# Fitting a nanobody to a Halobacteriovoraceae peptidase

The target is a peptidase S24/S26A/S26B/S26C domain-containing protein from a Halobacteriovoraceae bacterium, possibly a single domain of it.

Target sequence: MKITKEEFNKIKSNFKKPRQVKILTGSMDPFIKAGDRVTIRPFNSEDLKEFDTIVFWQDDKLICHFLYKKEVRSDSLVYHTKGLNSKELDSPVNEEQILGVVTAPTLPSWKKFLMRFIF

The site spans a helix bearing E6, E7, K10, I11 and N14, strand residues including R19 through K22 and R37, and nearby loops. The binder is a nanobody with three binding loops, CDR1 to CDR3, numbered sequentially along its chain.

Starting nanobody: EVQLVESGGGLVQPGGSLRLSCAASGFPIVYFTMAWFRQAPGKEREFVAESSITGIAKYGASVVGRFTMSRDDSKNTVYLQMNSLRAEDTAVYYCAARDVLLMTTEFQYWGQGTLVTVSS

The predicted pose of the binder on its target:
């Protein structure tokens, strides 16, 4: 199911409280399976930490992946994301593409620690 | 508490007009595809209209050109303007809501309905 840029912008601008999102792909399996519902919260740019799980818009879709790295370019931040089962990083993501941070399900701290060594 | 409340139904003559409203509470419709369905006695529920979150409307074949659906997200309300009414438009009209983030065709919330009667 596609979400247009106009639809996404409307969703994001009105996103004030935690909401559920259904994840359609298995790129985060077994952490998040296709068909699972995740809870996301709104964020401030300073809230985003490496290896948070985020939901963002790209190519007319909502994507749920790990935040791999934040990169400063000129006067803005660019976010690099990656799925658990992906071999390559996603195309760079701007902050305006990010809808929210996953708060449920949670990844145990020991798995977040291990992710630092896999990347 | 999630609630959809339809209003504006009543008795109207053929060729007349009526405007239905559906007020939502307990959730912001801004994330929801909103729809109208109707059910006449002894018949299956029929799709009437739906509005995307950006206000793009789609209509059932039996009502296209006569009915107009709109939404006002600031008032958490959707409307159905019904023109050129016919006897076969007599039904209970239901408002329904579908969360766009759940990626489903299934409507999660339904109102209790409002009766529209078109007769001489």
């Amino acid at each position: 199911m596609k979400i247009t840029k106009e639809e996404f912008n409307k969703i994001k601008s009105n996103f004030k409280k935690p909401r559920q999102v259904k994840i359609l792909t298995g790129s985060m399996d077994p952490f998040i399976k296709a068909g699972d519902r995740v809870t996301i919260r709104p964020f401030n740019s300073e809230d985003l930490k490496e290896f948070d799980t985020i939901v963002f818009w790209q190519d007319d879709k909502l994507i749920c992946h790990f935040l791999y790295k934040k990169e400063v370019r000129s006067d803005s931040l660019v976010y690099h994301t990656k799925g658990l089962n992906s071999k390559e990083l996603d195309s760079p993501v701007n902050e305006e593409q990010i809808l929210g941070v996953v708060t449920a399900p949670t990844l145990p701290s020991w798995k977040k620690f291990l992710m630092r060594f896999i990347f | 508490e999630v609630q959809l409340v339809e209003s504006g139904g009543g008795l109207v003559q053929p060729g007349g007009s009526l405007r239905l409203s559906c007020a939502a509470s307990g959730f912001p419709i801004v994330y929801f595809t909103m729809a109208w369905f109707r059910q006449a006695p002894g018949k299956e529920r029929e799709f009437v209209a739906e509005s995307s979150i950006t206000g793009i409307a789609k209509y059932g074949a039996s009502v296209v050109g006569r009915f107009t659906m709109s939404r006002d997200d600031s008032k958490n309300t959707v409307y159905l303007q019904m023109n050129s009414l016919r006897a076969e438009d007599t039904a209970v009209y239901y408002c329904a809501a579908r969360d766009v983030l759940l990626m489903t065709t299934e409507f999660q919330y339904w109102g209790q309905g409002t009766l529209v009667t078109v007769s001489s």

All structures and effects here come from comparing computer predictions, with nothing measured. Each variant is made from, and judged against, the best design so far, called the working design.

## CDR1 and CDR2 along the helix

What does P28E do in CDR1? It ranks better. The proline has no stable contact, whereas glutamate forms a salt bridge with target K17. That charge pairing plausibly outweighs what binder Y31 gives up: packing on target I11 and a hydrogen bond to the backbone of F15. E28 enters the working design.

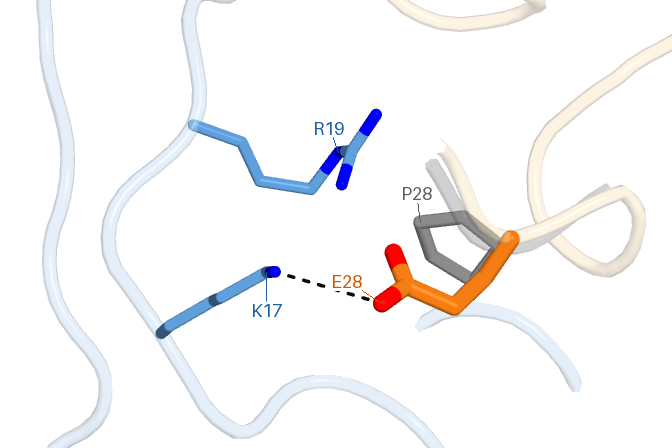
P28E near target K17 and R19, with the old side chain gray, the new one orange and target residues blue. These views use one predicted model apiece and draw its polar contacts as dashes; some don't hold up in repeat predictions, and the text doesn't count them.

How does I53F fare in CDR2? It comes out far behind in the prediction, with no reliable placement on the target. Isoleucine rests against target E7 and I11 while its backbone hydrogen-bonds to K10. A broad, rigid ring may not fit so close to the helix, and I53 stays.

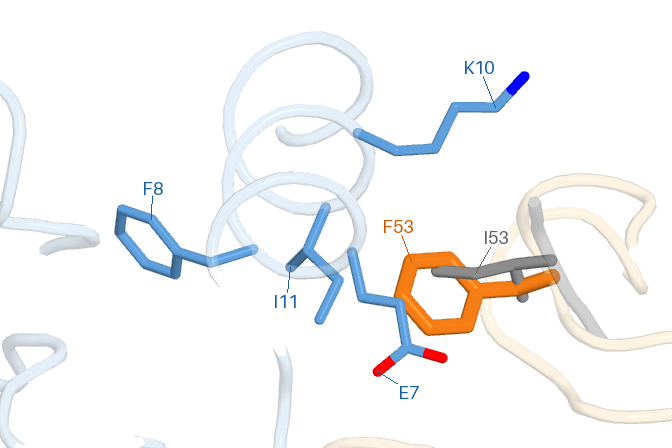
I53F beside target E7, F8, K10 and I11.

## CDR3 and its neighbouring loops

What follows from L101Y in CDR3? This variant ranks far worse, and its binding position becomes uncertain. Leucine nestles among target I11, R19 and V21, and its backbone hydrogen-bonds to that of K22. Tyrosine's larger, polar-tipped ring probably disturbs both the hydrophobic fit and the backbone pairing.

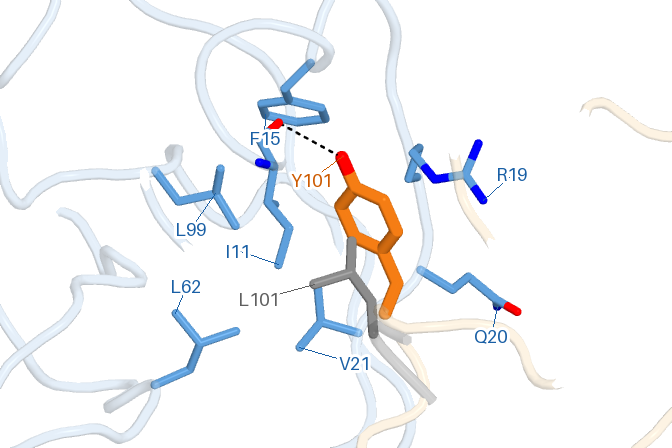
L101Y among target I11, F15, R19, V21 and their neighbours.

What about Y31S, S52A and L102P, one in each loop? Together they are expected to hurt badly, and no convincing complex emerges. Beforehand, binder Y31 engages target N14 and R19, S52 grazes target E7, and L102 lies against target Q20 and R37. Serine removes a ring and proline constrains the backbone, but their effects cannot be separated.

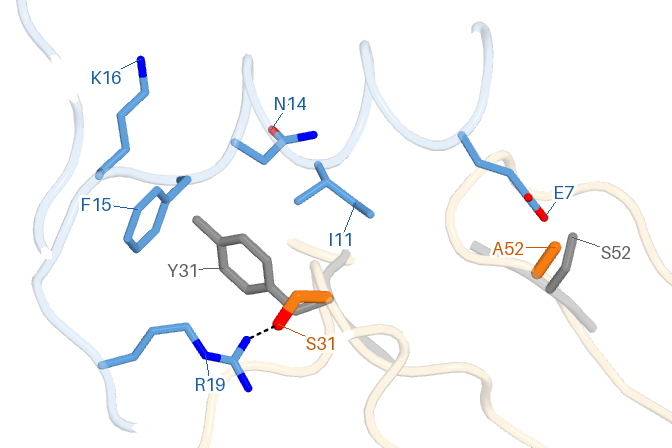
Y31S and S52A with target E7, I11, N14, F15 and R19.

Where does V100Y in CDR3 leave the design? It ranks worse. Valine touches target I11, while tyrosine also reaches M1, I3 and E7, hydrogen-bonding to the last. Meanwhile, binder L101 loses its packing against target R19. The ring may gain its contacts by unsettling its neighbour, so valine is retained.

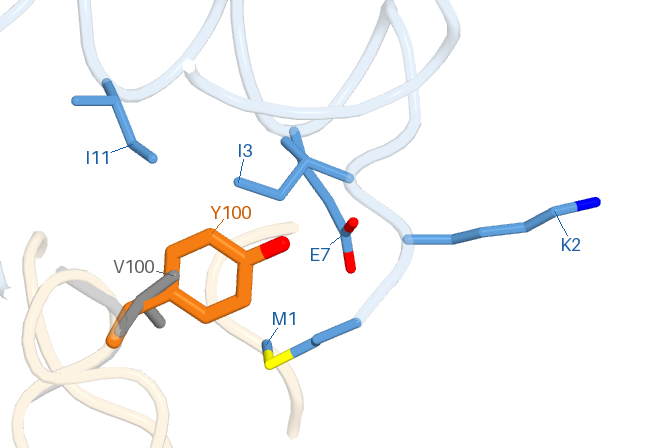
V100Y near target M1, K2, I3, E7 and I11.

How do Y31N, I53L and L101F perform across the three loops? The prediction puts them far behind and cannot place the nanobody with confidence. Asparagine removes the ring beside target N14, leucine shifts the branching against the helix, and phenylalanine adds bulk near target V21. The last echoes L101Y, though any of them could be responsible.

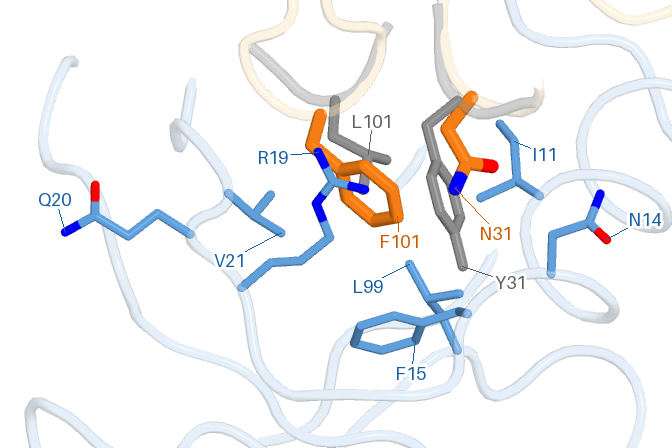
L101F and Y31N with target I11, N14, R19 and V21.

What happens with E28D in CDR1 plus L102R and M103S in CDR3? The combination ranks far worse. The shorter aspartate loses the salt bridge to target K17. Arginine replaces leucine's packing with a positive charge near target R37, itself positive, and serine gives up methionine's contacts with target M1, I3 and L24. Binder Y31 regains its hydrogen bond to target F15 and binder T104 meets target M1, apparently too little compensation.

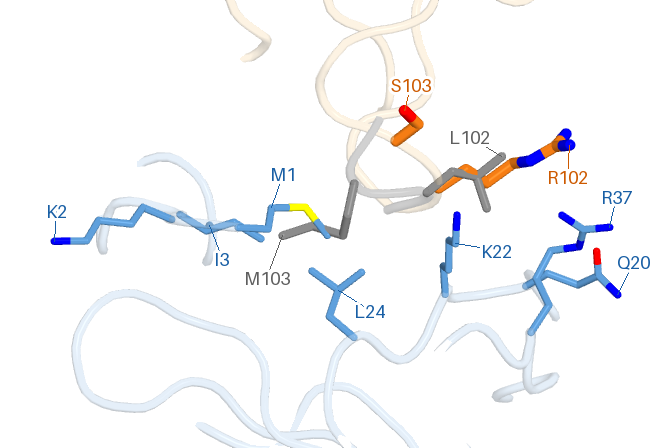
L102R and M103S near target M1, I3, Q20, L24 and R37.

And T54Y in CDR2, joined by L101H and M103L in CDR3? They are expected to hurt greatly, leaving no dependable binding arrangement. Tyrosine adds bulk where threonine meets target E6 and E7, histidine brings polarity toward target I11 and V21, and leucine is branched where methionine is flexible. Each is a plausible cause, and none is isolated.

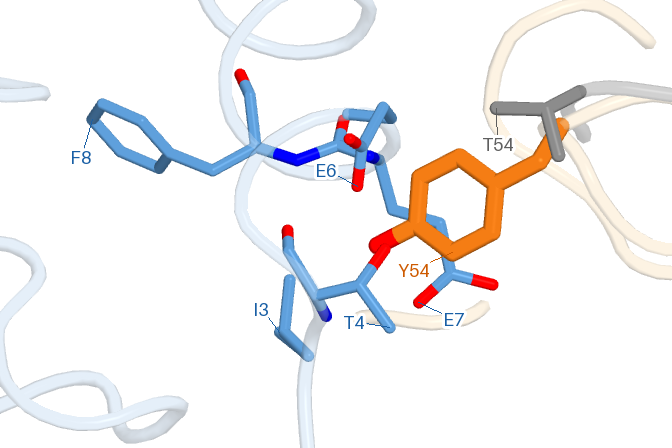
T54Y laid onto the earlier design's pose, beside target I3, T4, E6, E7 and F8.

## CDR1 and the helix face

What difference does V30T make in CDR1? It comes out far behind in the prediction. Valine packs against target K10 and N14, but threonine keeps only N14. The two are similar in shape, so exchanging a methyl for a hydroxyl may spoil a nonpolar contact with lysine's carbon chain. That alone hardly explains so large a drop.

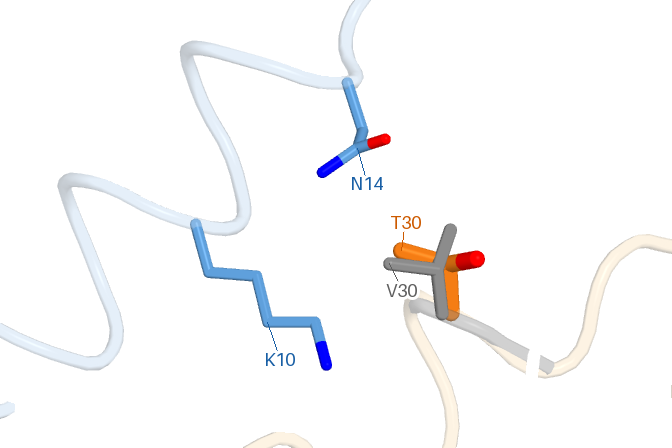
V30T beside target K10 and N14.

How do V30I and F32Y in CDR1 fare with R98Y in CDR3? This variant ranks worse. Isoleucine also loses target K10, suggesting that size matters at position 30 as well as polarity. Position 32 skims target R19 either way, position 98 loses a faint contact with target M1, and binder Y31 trades packing on target N14 for I11. The cost cannot be assigned to one mutation.

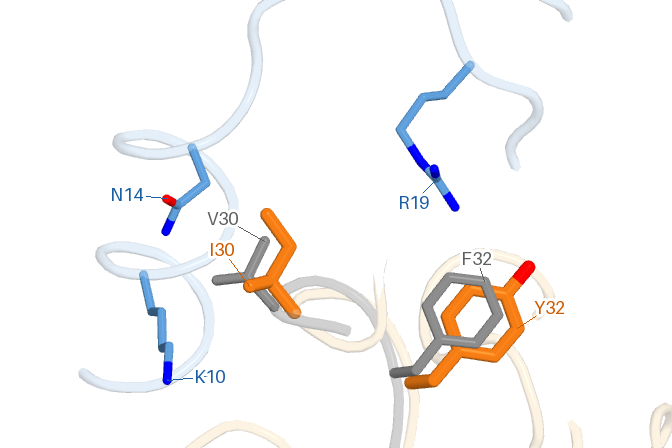
V30I and F32Y with target K10, N14 and R19.

What comes of E28Y and Y31W in CDR1, together with I53L in CDR2? The set ranks far worse, without a trustworthy pose. Tyrosine removes the charge that pairs with target K17, tryptophan enlarges the ring beside target N14, and leucine again reshapes the helix contact. Which matters most is unresolved.

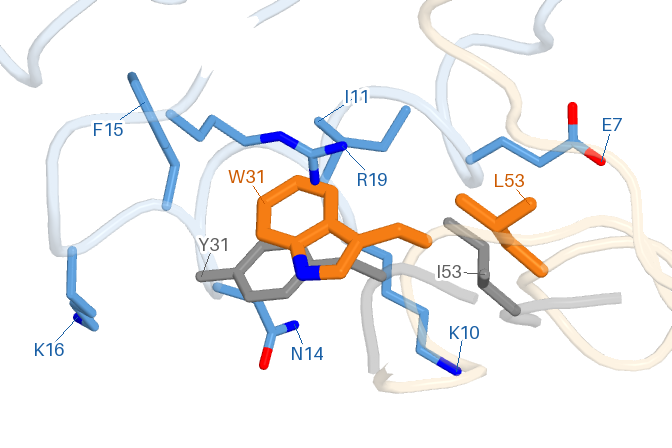
Y31W and I53L near target E7, K10, I11, N14 and R19.

What about Y31V, T54I and D99E, again one per loop? These come out ahead in the prediction. Valine only brushes target I11, N14 and R19, giving up tyrosine's hydrogen bond to the N14 backbone. Isoleucine keeps threonine's packing on target E6 and E7, glutamate preserves the salt bridge to target R19, and binder L101 gains target L99. More nonpolar surface at 54 or longer reach at 99 might help, but the contacts do not single out a cause. All three join the working design.

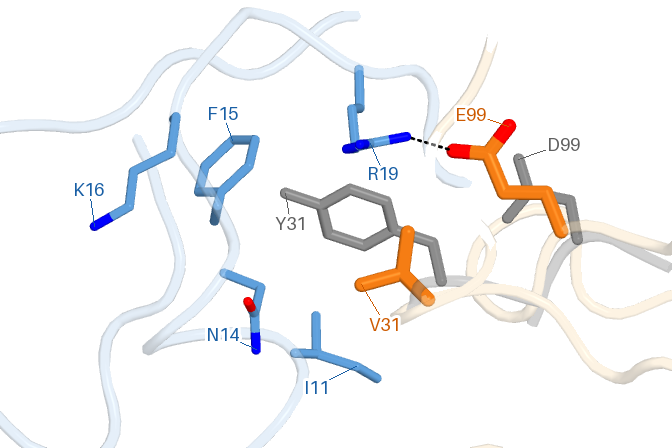
Y31V and D99E with target I11, N14, F15, K16 and R19.

## CDR2 beside E6 and E7

What is the effect of I54H? It is expected to hurt considerably. Histidine keeps isoleucine's packing on target E6 and E7, adds K10, and hydrogen-bonds to the backbone of both glutamates. Binder I53 and V100 also gain packing, on target K10 and I11 respectively. The contacts do not explain the decline, though burying a polar ring may be costly. I54 stays.

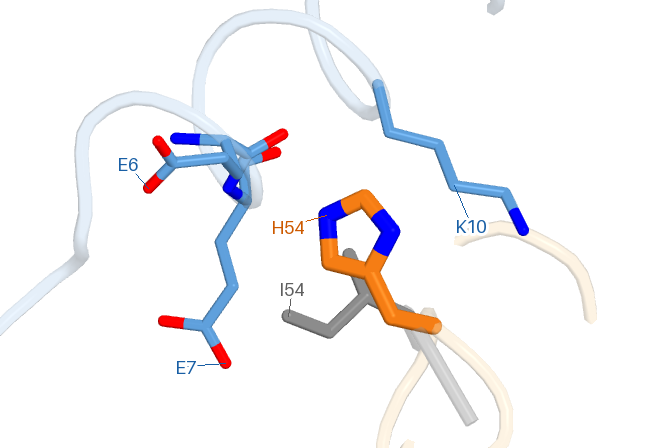
I54H against target E6, E7 and K10.

And nearby S52D? The ranking is essentially unchanged. Serine scarcely meets target E7, and aspartate puts a like charge near it, while binder I54 gains target K10. Perhaps water softens the repulsion at this peripheral position. The working design keeps serine.

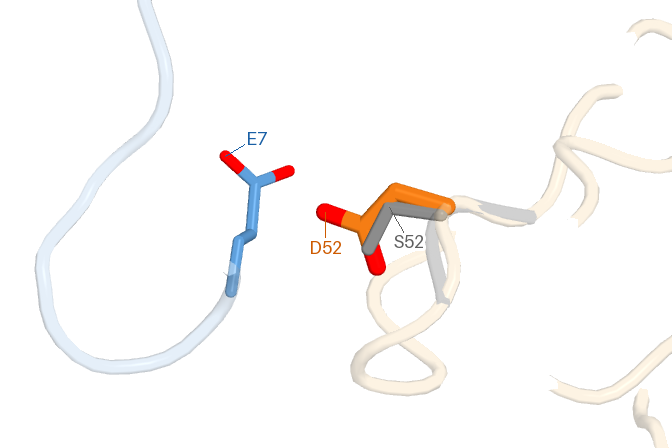
S52D near target E7.

## Across the three loops

What does V31F do in CDR1? It ranks better. Where valine makes only glancing contact, phenylalanine packs against target I11, N14, F15 and R19, probably covering this partly hydrophobic patch more fully. Binder V100 gains target I3, although binder L101 loses target R19 and L99. F31 is carried forward.

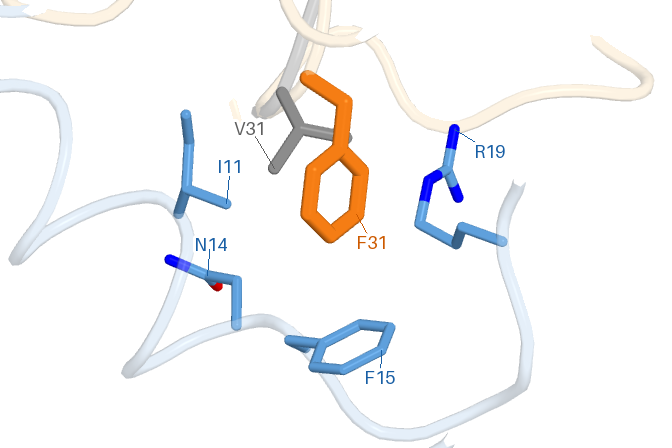
V31F among target I11, N14, F15 and R19.

How about T104V in CDR3? It comes out level in the prediction. Threonine only grazes target M1 and valine has no lasting contact, so little seems at stake. T104 is kept.

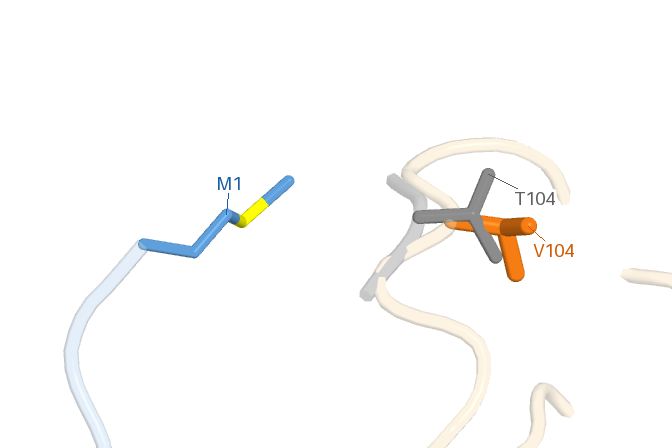
T104V near target M1.

Where do F31Q in CDR1 and L101A and M103V in CDR3 lead? They rank far worse, and the complex is no longer confidently predicted. Glutamine replaces the ring against target F15, alanine shortens the reach to target I11 and V21, and valine offers less to target M1, I3, K22 and L24. Lost hydrophobic packing is a likely explanation, with each mutation's share unknown.

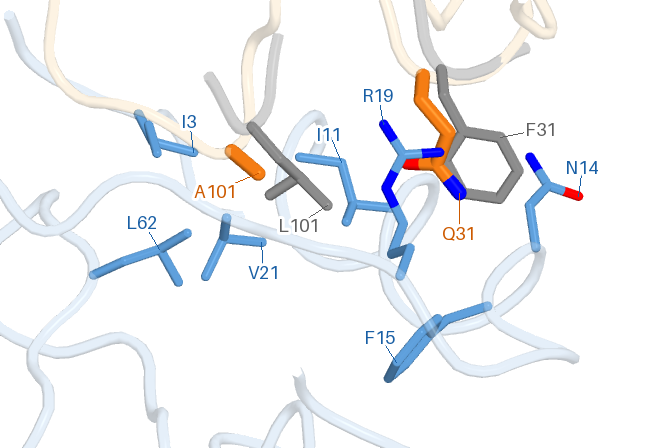
F31Q and L101A with target I3, I11, F15, R19 and V21.

What does S52Y do in CDR2? It ranks about the same. Tyrosine, like serine, makes only slight contact with target E7, suggesting that the extra bulk lies outside the interface. Serine remains.

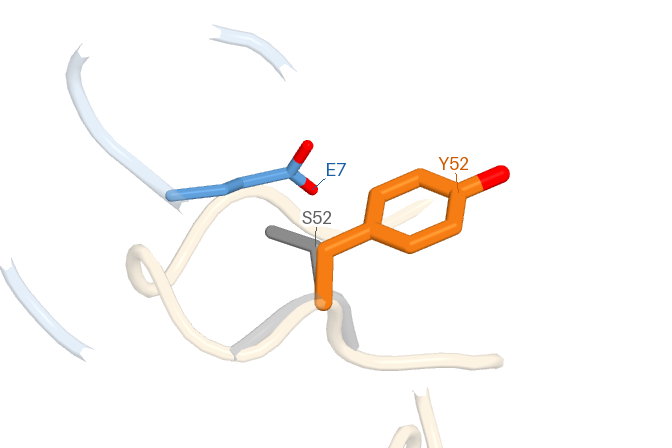
S52Y near target E7.

## What this target wants

The best design overall carries P28E, Y31F, T54I and D99E. It ranks far better than the starting nanobody, and its interface is confidently predicted.

Final nanobody: EVQLVESGGGLVQPGGSLRLSCAASGFEIVFFTMAWFRQAPGKEREFVAESSIIGIAKYGASVVGRFTMSRDDSKNTVYLQMNSLRAEDTAVYYCAAREVLLMTTEFQYWGQGTLVTVSS

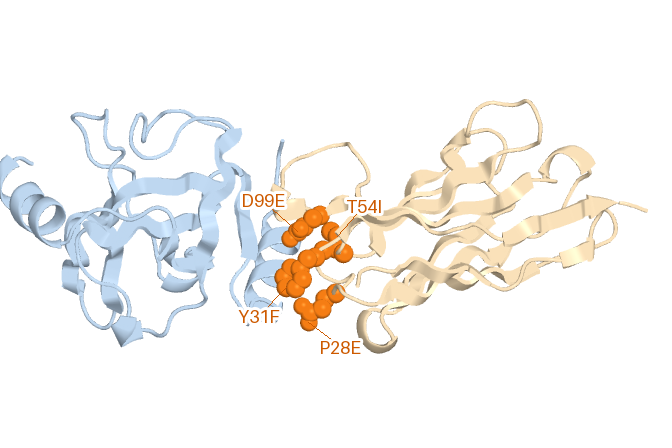
The final complex, with the target pale blue, the binder pale orange and side chains that differ from the start as orange spheres.

The predictions favor a hydrophobic centre around target I11, formed by an aromatic F31 and aliphatic I53 and L101 on the binder. Binder V30 and I54 extend the packing along the helix, while V100, L102 and flexible M103 cover the adjoining strands and loops. Backbone hydrogen bonds link binder I53 to target K10 and binder L101 to target K22.

Around that centre, the modelled interface pairs acidic binder residues with basic target ones: framework D73 with K10, and E99 with R19. Binder E28, first paired with target K17, also meets R19 in the final model. Binder positions 52 and 104 tolerate the substitutions tried.

The predictions argue against aromatic rings at binder positions 53, 100 and 101, threonine at 30 and histidine at 54. Positive charge at 102 and shorter side chains at 103 are also suspect, though tested only in combinations. Side chains that fit the existing packing are favored over those that merely add contacts.